# Nanobody mutations at the interface with RelE

The target is the addiction module toxin RelE, from Pseudomonadota.

Target sequence: MLCVLDCWSGCVQLKIEWSETALQNLDEIIGYIFEANPTAALSMIDLVKDAAQNLAAMPYLGRIGRCSGTRELIVHPNYIIVYKVNIYSIVIVNVLHTRQLYPTI

Starting nanobody, numbered sequentially along its chain: QLQLVESGGGLVQPGGSLRLSCEASGFTFGTSYMYWYRQAPGKQRELVAFILFTGKTGYADSVKGRFTISRDNAKNTVYLQMNSLRPEDTAIYYCVTSVLEGPDNFNYWGKGTPVTVSS

Co-folded model of the target and the binder:
């Protein structure tokens, strides 16, 4: 049984893809947290990975994003994932601090 | 198929040194986070060190200044240089990876390599 269109239990989940921008920003965020608190940095990695997998199962979990065609998921009070929902994939287009200005002026 | 193969463990006297290696295959190594965990008899697994894919590193307080994690992306290998070893460093050491662009969100664990620090 193929059920990719409806995302039913036991069916194929959406693929998670990461843009290069999202990967670099995540590493910068993790590195920044690490300087103050290495344990918190590891926890943040886990939160982001868990959030990405939740999006694979529930693509519309995040709110409608500030940029057209995007959605936002709060993964920590200070950090959000910005993503797009495609037919077969979730593309994580950015990871940002919540007080960061975006879209850029 | 994802594989992590640790090597370099053994018996060493207190104050000695060992270098652990972990060779990785079956995933995109250059965008993975790599970790060393250890588990002493009767204790829970604990993080020892980690390295981000940009090369930034972190350490547990108990090993800071004595252990150094590094990676060689050309060889798909992560290392743990362990200096000034103490009996309390005796444990099975595990190589662990977090893969961001994999088909799932699991952390993957090697089989472990035993390290014994004893007179």
């Amino acid at each position: 049984m193929l059920c990719v269109l409806d995302c039913w239990s036991g069916c194929v989940q959406l693929k998670i893809e990461w843009s290069e921008t999202a990967l670099q920003n995540l590493d910068e965020i993790i590195g920044y947290i690490f300087e103050a608190n290495p344990t918190a940095a590891l926890s943040m990695i886990d939160l982001v990975k868990d959030a990405a997998q939740n999006l694979a199962a529930m693509p519309y979990l995040g709110r409608i994003g500030r940029c057209s065609g995007t959605r936002e998921l709060i993964v920590h009070p200070n950090y959000i994932i910005v993503y797009k929902v495609n037919i077969y994939s979730i593309v994580i287009v950015n990871v940002l601090h919540t007080r960061q200005l975006y879209p850029t002026i | 198929q994802l594989q992590l193969v640790e090597s370099g463990g053994g018996l060493v006297q207190p104050g000695g040194s060992l270098r652990l290696s972990c060779e990785a295959s079956g995933f995109t190594f250059g965008t993975s986070y790599m970790y060393w965990y250890r588990q002493a008899p009767g204790k829970q697994r604990e993080l020892v060190a980690f390295i981000l894919f940009t090369g930034k590193t972190g350490y547990a307080d108990s090993v800071k200044g004595r252990f150094t994690i590094s990676r060689d992306n050309a060889k798909n290998t992560v290392y743990l240089q362990m200096n000034s070893l103490r009996p309390e460093d005796t444990a099975i050491y595990y190589c662990v990876t977090s893969v961001l662009e994999g088909p799932d969100n699991f952390n993957y664990w090697g089989k472990g390599t035993p390290v014994t620090v004893s007179s």

The structures and binding effects described here are all computed, not measured.

## The loops near the target's W18 and D27

Is the L100→V design expected to keep, gain or lose binding? It is likely to keep it. In the binder's CDR3, L100 makes a backbone hydrogen bond to the target's W18 and rests against L23 and K49. Valine packs against W18, L23 and L26 without that bond, and the binder's N107 loses its hydrogen bond to target K49. The new nonpolar contacts may offset the losses. The starting design remains the reference, the best so far, on which the next design is built.

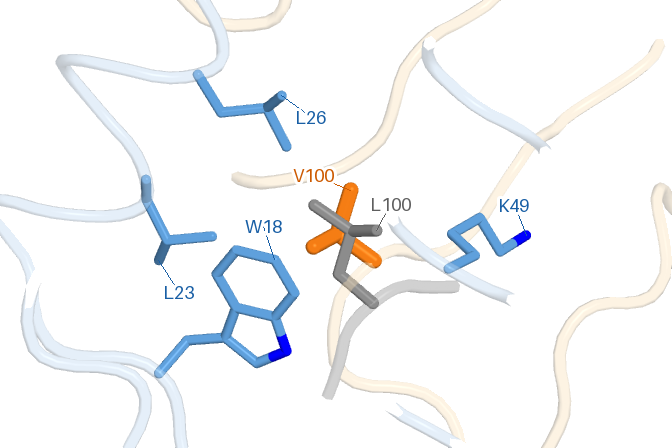
L100→V beside target W18, L23, L26 and K49, with the old side chain in gray, the new one in orange and the target's residues in blue. These views use one predicted model apiece and draw its polar contacts as dashes; some don't hold up in repeat predictions, and the text doesn't count them.

Would T54→K be a gain or a loss for binding? Neither one, by the prediction. In CDR2, T54 hydrogen-bonds to the target's D27. Lysine holds D27 through a backbone hydrogen bond and reaches target E20 to form a salt bridge. That bridge may only just repay the cost of restraining a long, flexible side chain. The reference keeps threonine.

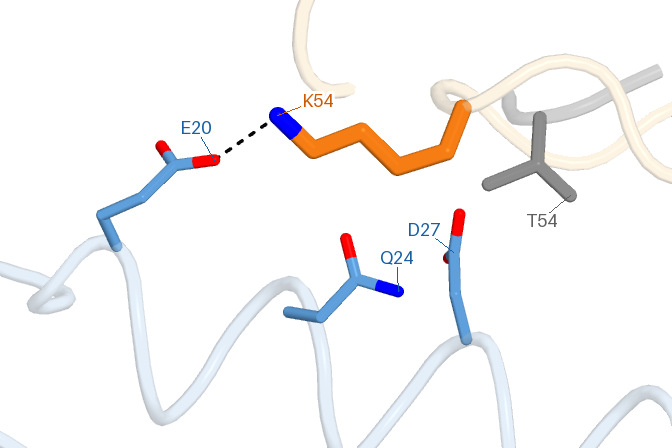
T54→K with target E20, Q24 and D27.

## CDR2 along the target's helical face

What impact does G58→F have on binding strength? Predicted strength increases. With no side chain, the binder's G58 only grazes the target's F34, whereas phenylalanine lies against both F34 and G31. The binder's F50 also gains contact with target I30 and I45. The ring probably fills open space beside the helix and extends the hydrophobic interface. This design becomes the reference.

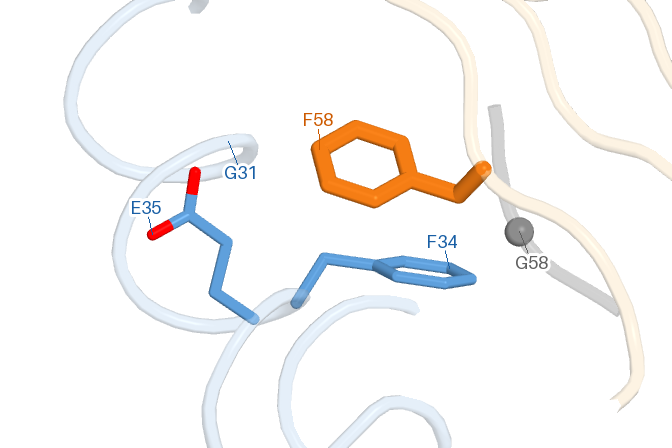
G58→F with target G31, F34 and E35.

Put plainly, does F50→Y help or harm binding? It is predicted to harm it. The binder's F50 sits among the target's I30, F34 and I45. Tyrosine keeps F34 and meets L42, but gives up both isoleucines. Its hydroxyl is probably a poor match for this nonpolar patch, since burying a polar group without a partner is costly. F50 stays.

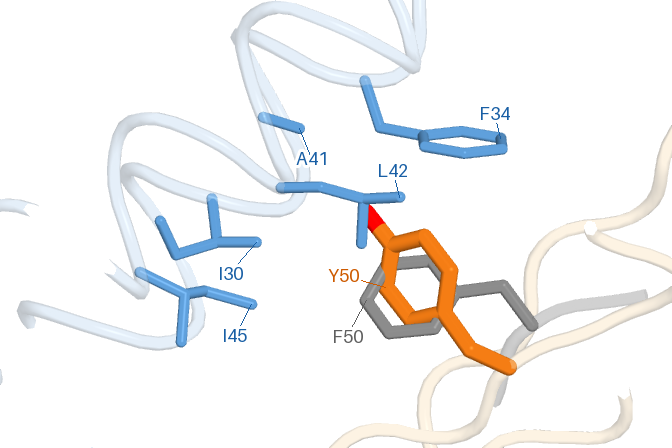
F50→Y among target I30, F34, L42 and I45.

How do K56→R and F106→L rate as a joint change to binding? Neutral, most likely, going by the prediction. In the binder's CDR2, arginine preserves the salt bridge that K56 makes with target E35 and adds contact with G31. In CDR3, residue 106 makes a backbone hydrogen bond to target K49 with either side chain. Both mutations conserve the existing bonds, which may explain the even result, and neither is carried forward.

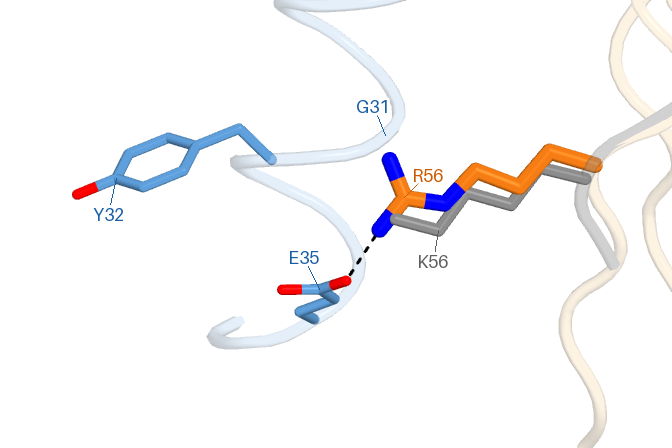
K56→R with target G31, Y32 and E35.

Does the nanobody bind better with F53→I? Yes, it is predicted to bind better. The binder's F53 leans on the target's L23 and D27. Isoleucine gives up that packing and makes a backbone hydrogen bond to D27, while the neighbouring T54 gains contact with target Q24. Removing the rigid ring may let the loop settle against the helix. The design with I53 is the new reference.

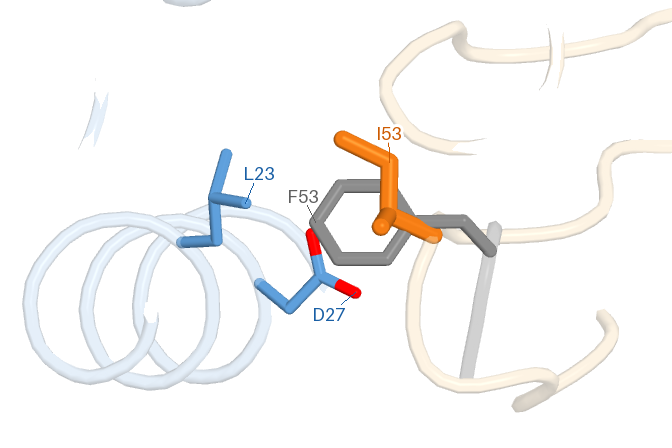
F53→I with target L23 and D27.

## The CDR3 loop and CDR2 position 54

Should the S98→G design be expected to keep, gain or lose binding? It is likely to lose binding. The binder's S98 only brushes the target's I45 and K49, and glycine only brushes K49, so the contacts do little to explain this. Glycine may make CDR3 more flexible and harder to hold in its bound shape. The reference retains serine.

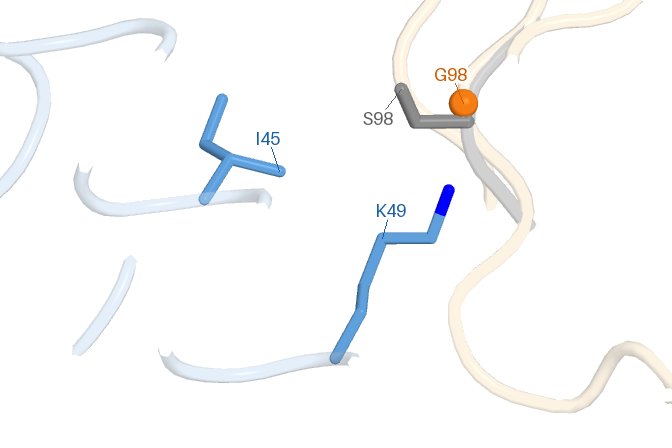
S98→G with target I45 and K49.

Is E101→K a gain or a loss? It is a loss in computed binding. The binder's E101 lies along the target's strand at E17 and W18 and hydrogen-bonds to the W18 backbone. Lysine keeps only the packing against W18, although the binder's S98 gains a hydrogen bond to target K49. Glutamate can accept a bond from a backbone amide and the lysine side chain cannot, which plausibly accounts for the drop. E101 stays.

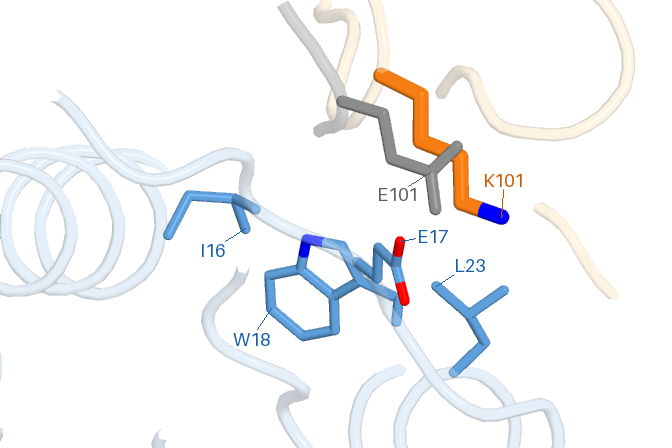
E101→K with target I16, E17, W18 and L23.

How do T54→D and V99→P together affect binding strength? Modelled strength increases. The binder's D54 keeps the backbone hydrogen bond to target D27, but loses threonine's other bond to it and the contact with Q24, and puts like charges close together. In CDR3, P99 hardly reaches target K49, much like valine. The binder's N107 gains a hydrogen bond to target D46, while its N105 loses a backbone bond to K49. Proline may stiffen the loop usefully, but neither mutation can be credited alone. Both enter the reference.

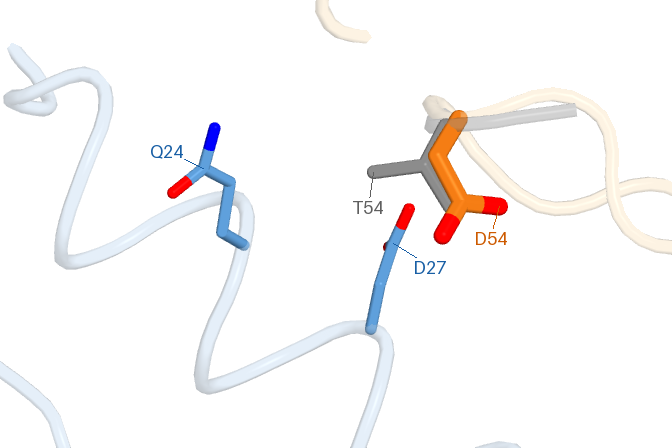
T54→D with target Q24 and D27.

In plain terms, does L100→I help or harm? It harms predicted binding. Isoleucine keeps the binder's backbone hydrogen bond to target W18 and its packing against W18, L26 and K49, and even adds L23. Next door, however, E101 loses its hydrogen bond to the W18 backbone. A small shift of the loop could be responsible. Branching near the backbone is not explanation enough, since valine shares it and is tolerated in the starting design. Leucine is kept.

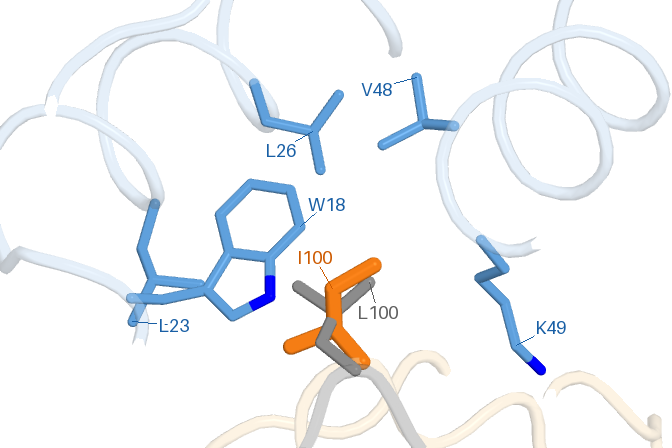
L100→I among target W18, L23, L26, V48 and K49.

How does P99→E rate as a change to binding? It is predicted to be neutral. Proline and glutamate both make only glancing contact with the target's K49, and no salt bridge forms. The binder's N105 regains its backbone bond to K49, while its L100 loses contact with that lysine and its N107 loses the bond to target D46. These exchanges may cancel, and they suggest that proline is not essential here. The reference keeps P99.

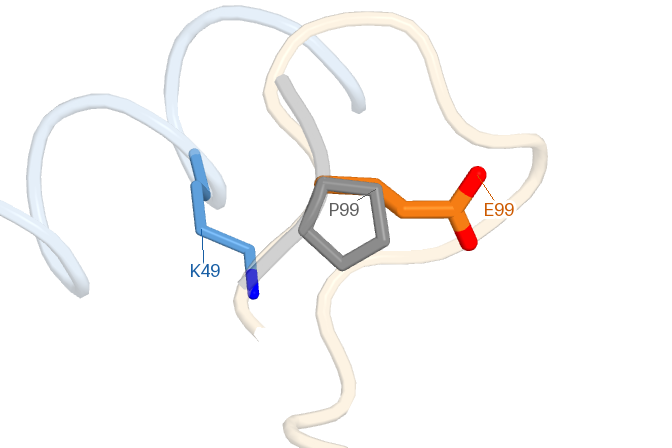
P99→E with target K49.

## Nonpolar contacts across the binding loops

Does the nanobody bind better with Y33→V and F58→L? No, it is predicted to bind far worse. In CDR1, Y33 packs against the target's L26 and I45 and hydrogen-bonds to D27, whereas valine scarcely reaches I45. In CDR2, leucine keeps the contacts of F58 with target G31 and F34 but loses E35. The binder's F50 also parts from target I45, and its N107 from D46. The contacts change most at position 33, though the effects of the two mutations cannot be separated. Both aromatic residues stay.

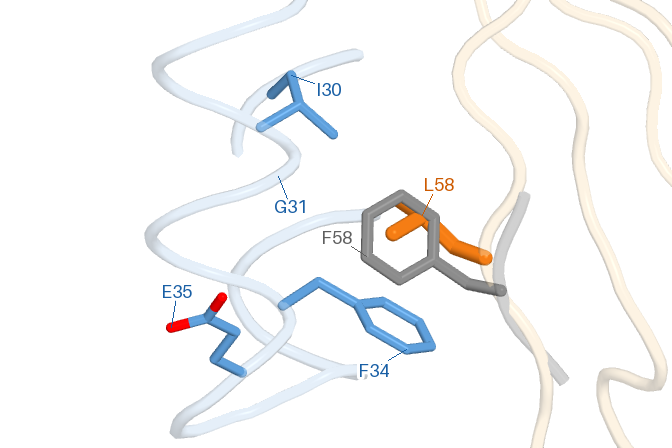
F58→L with target I30, G31, F34 and E35.

Is binding expected to hold, rise or fall with L100→S? It is likely to fall a long way. The binder's L100 fits against target W18, L26 and K49, while serine merely skims W18 and L23 and lacks the backbone bond to W18. The binder's E101 also lets go of W18, and its F106 loses a backbone bond to target K49. A small polar side chain probably cannot anchor CDR3 on this nonpolar surface. The reference is unchanged.

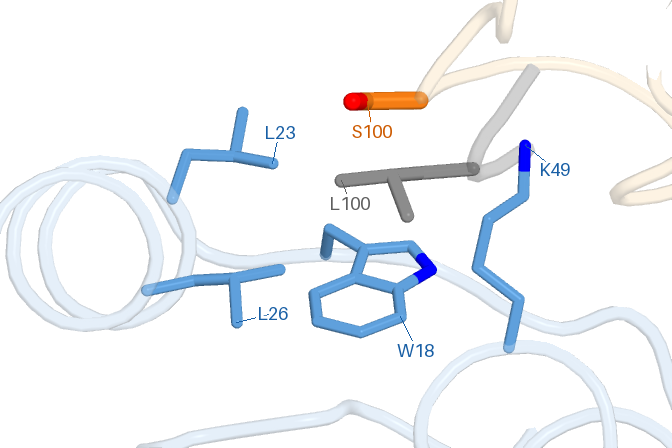
L100→S with target W18, L23, L26 and K49.

## CDR2 around the target's D27

Would L52→M bring a gain or a loss in binding? Neither, as computed. The binder's L52 rests on the target's D27 and I30, and methionine keeps both while extending to G31. Either hydrophobic side chain seems to cover this stretch of helix adequately. L52 remains in the reference.

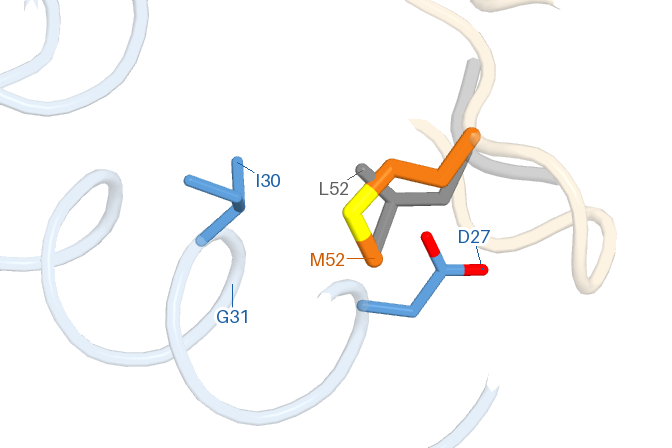
L52→M with target D27, I30 and G31.

What does I53→M do to binding strength? Predicted strength is about the same. Methionine keeps the backbone hydrogen bond to target D27 and adds packing against L23 and D27. The binder's T31 also meets target L23, but its E101 loses the bond to the W18 backbone. Methionine touches the same residues as phenylalanine, so the backbone bond it shares with isoleucine may matter more than that packing. I53 stays.

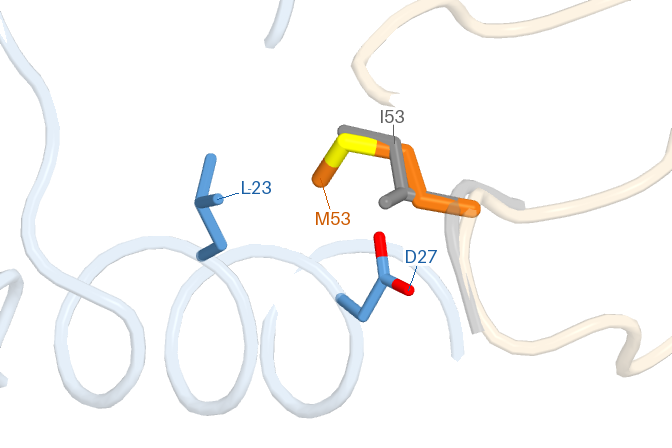
I53→M with target L23 and D27.

Is binding better with I53→F and D54→T? No, the modelled binding is far worse. These mutations restore the binder's starting residues at both positions. F53 again lies against target L23 and D27 without the backbone bond, while T54 regains a hydrogen bond to D27 and removes the pairing of like charges. Farther away, the binder's Y33 loses target L26, and its L100 and E101 lose their hydrogen bonds to W18. This part of CDR2 may influence how the other loops sit, but neither mutation can be blamed alone. Neither is carried forward.

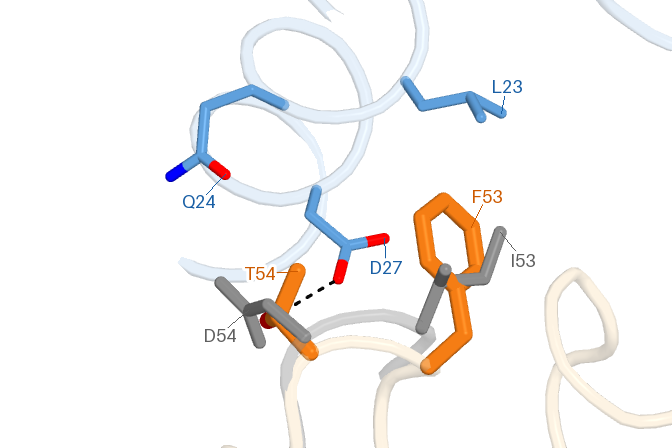
D54→T and I53→F with target L23, Q24 and D27.

## The whole interface

The best design carries F53→I, T54→D, G58→F and V99→P. It is predicted to bind far better than the starting nanobody, and its interface is modelled with confidence.

Its sequence: QLQLVESGGGLVQPGGSLRLSCEASGFTFGTSYMYWYRQAPGKQRELVAFILIDGKTFYADSVKGRFTISRDNAKNTVYLQMNSLRPEDTAIYYCVTSPLEGPDNFNYWGKGTPVTVSS

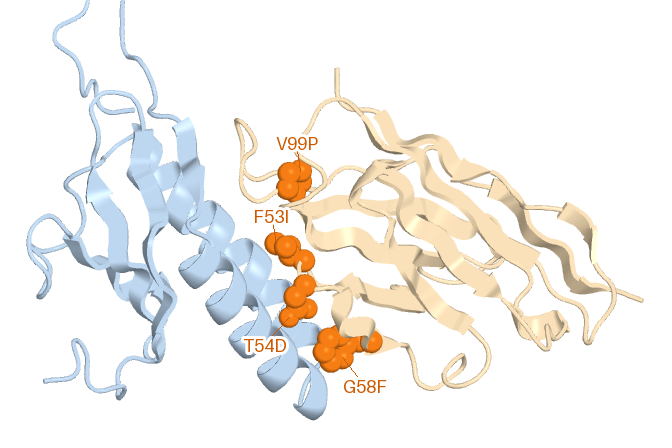
The whole final complex, with the target in pale blue, the binder in pale orange and the side chains that differ from the start as orange spheres.

What does RelE want from a binder? The predictions favor aromatic side chains at binder positions 33, 50 and 58, covering the target's helical surface around L26, I30, F34, L42 and I45. Beside target D27, they favor leucine or methionine at binder position 52, and isoleucine or methionine at 53, with a backbone hydrogen bond to D27. The binder's D54 belongs to the best combination despite its charge, though it is never tested alone.

In CDR3, the predictions favor leucine at 100 and glutamate at 101 against the target's W18, with valine tolerated at 100 in the starting design. The binder's N105, F106 and N107 supply hydrogen bonds around target D46, K49 and D50. Binder positions 56, 99 and 106 appear to allow some choice of side chain.

The predictions argue against tyrosine at binder position 50, phenylalanine at 53, glycine at 98, lysine at 101, isoleucine or especially serine at 100, and shrinking 33 and 58 together. Added contacts alone are a poor guide, because a mutation can gain packing locally while costing a hydrogen bond elsewhere.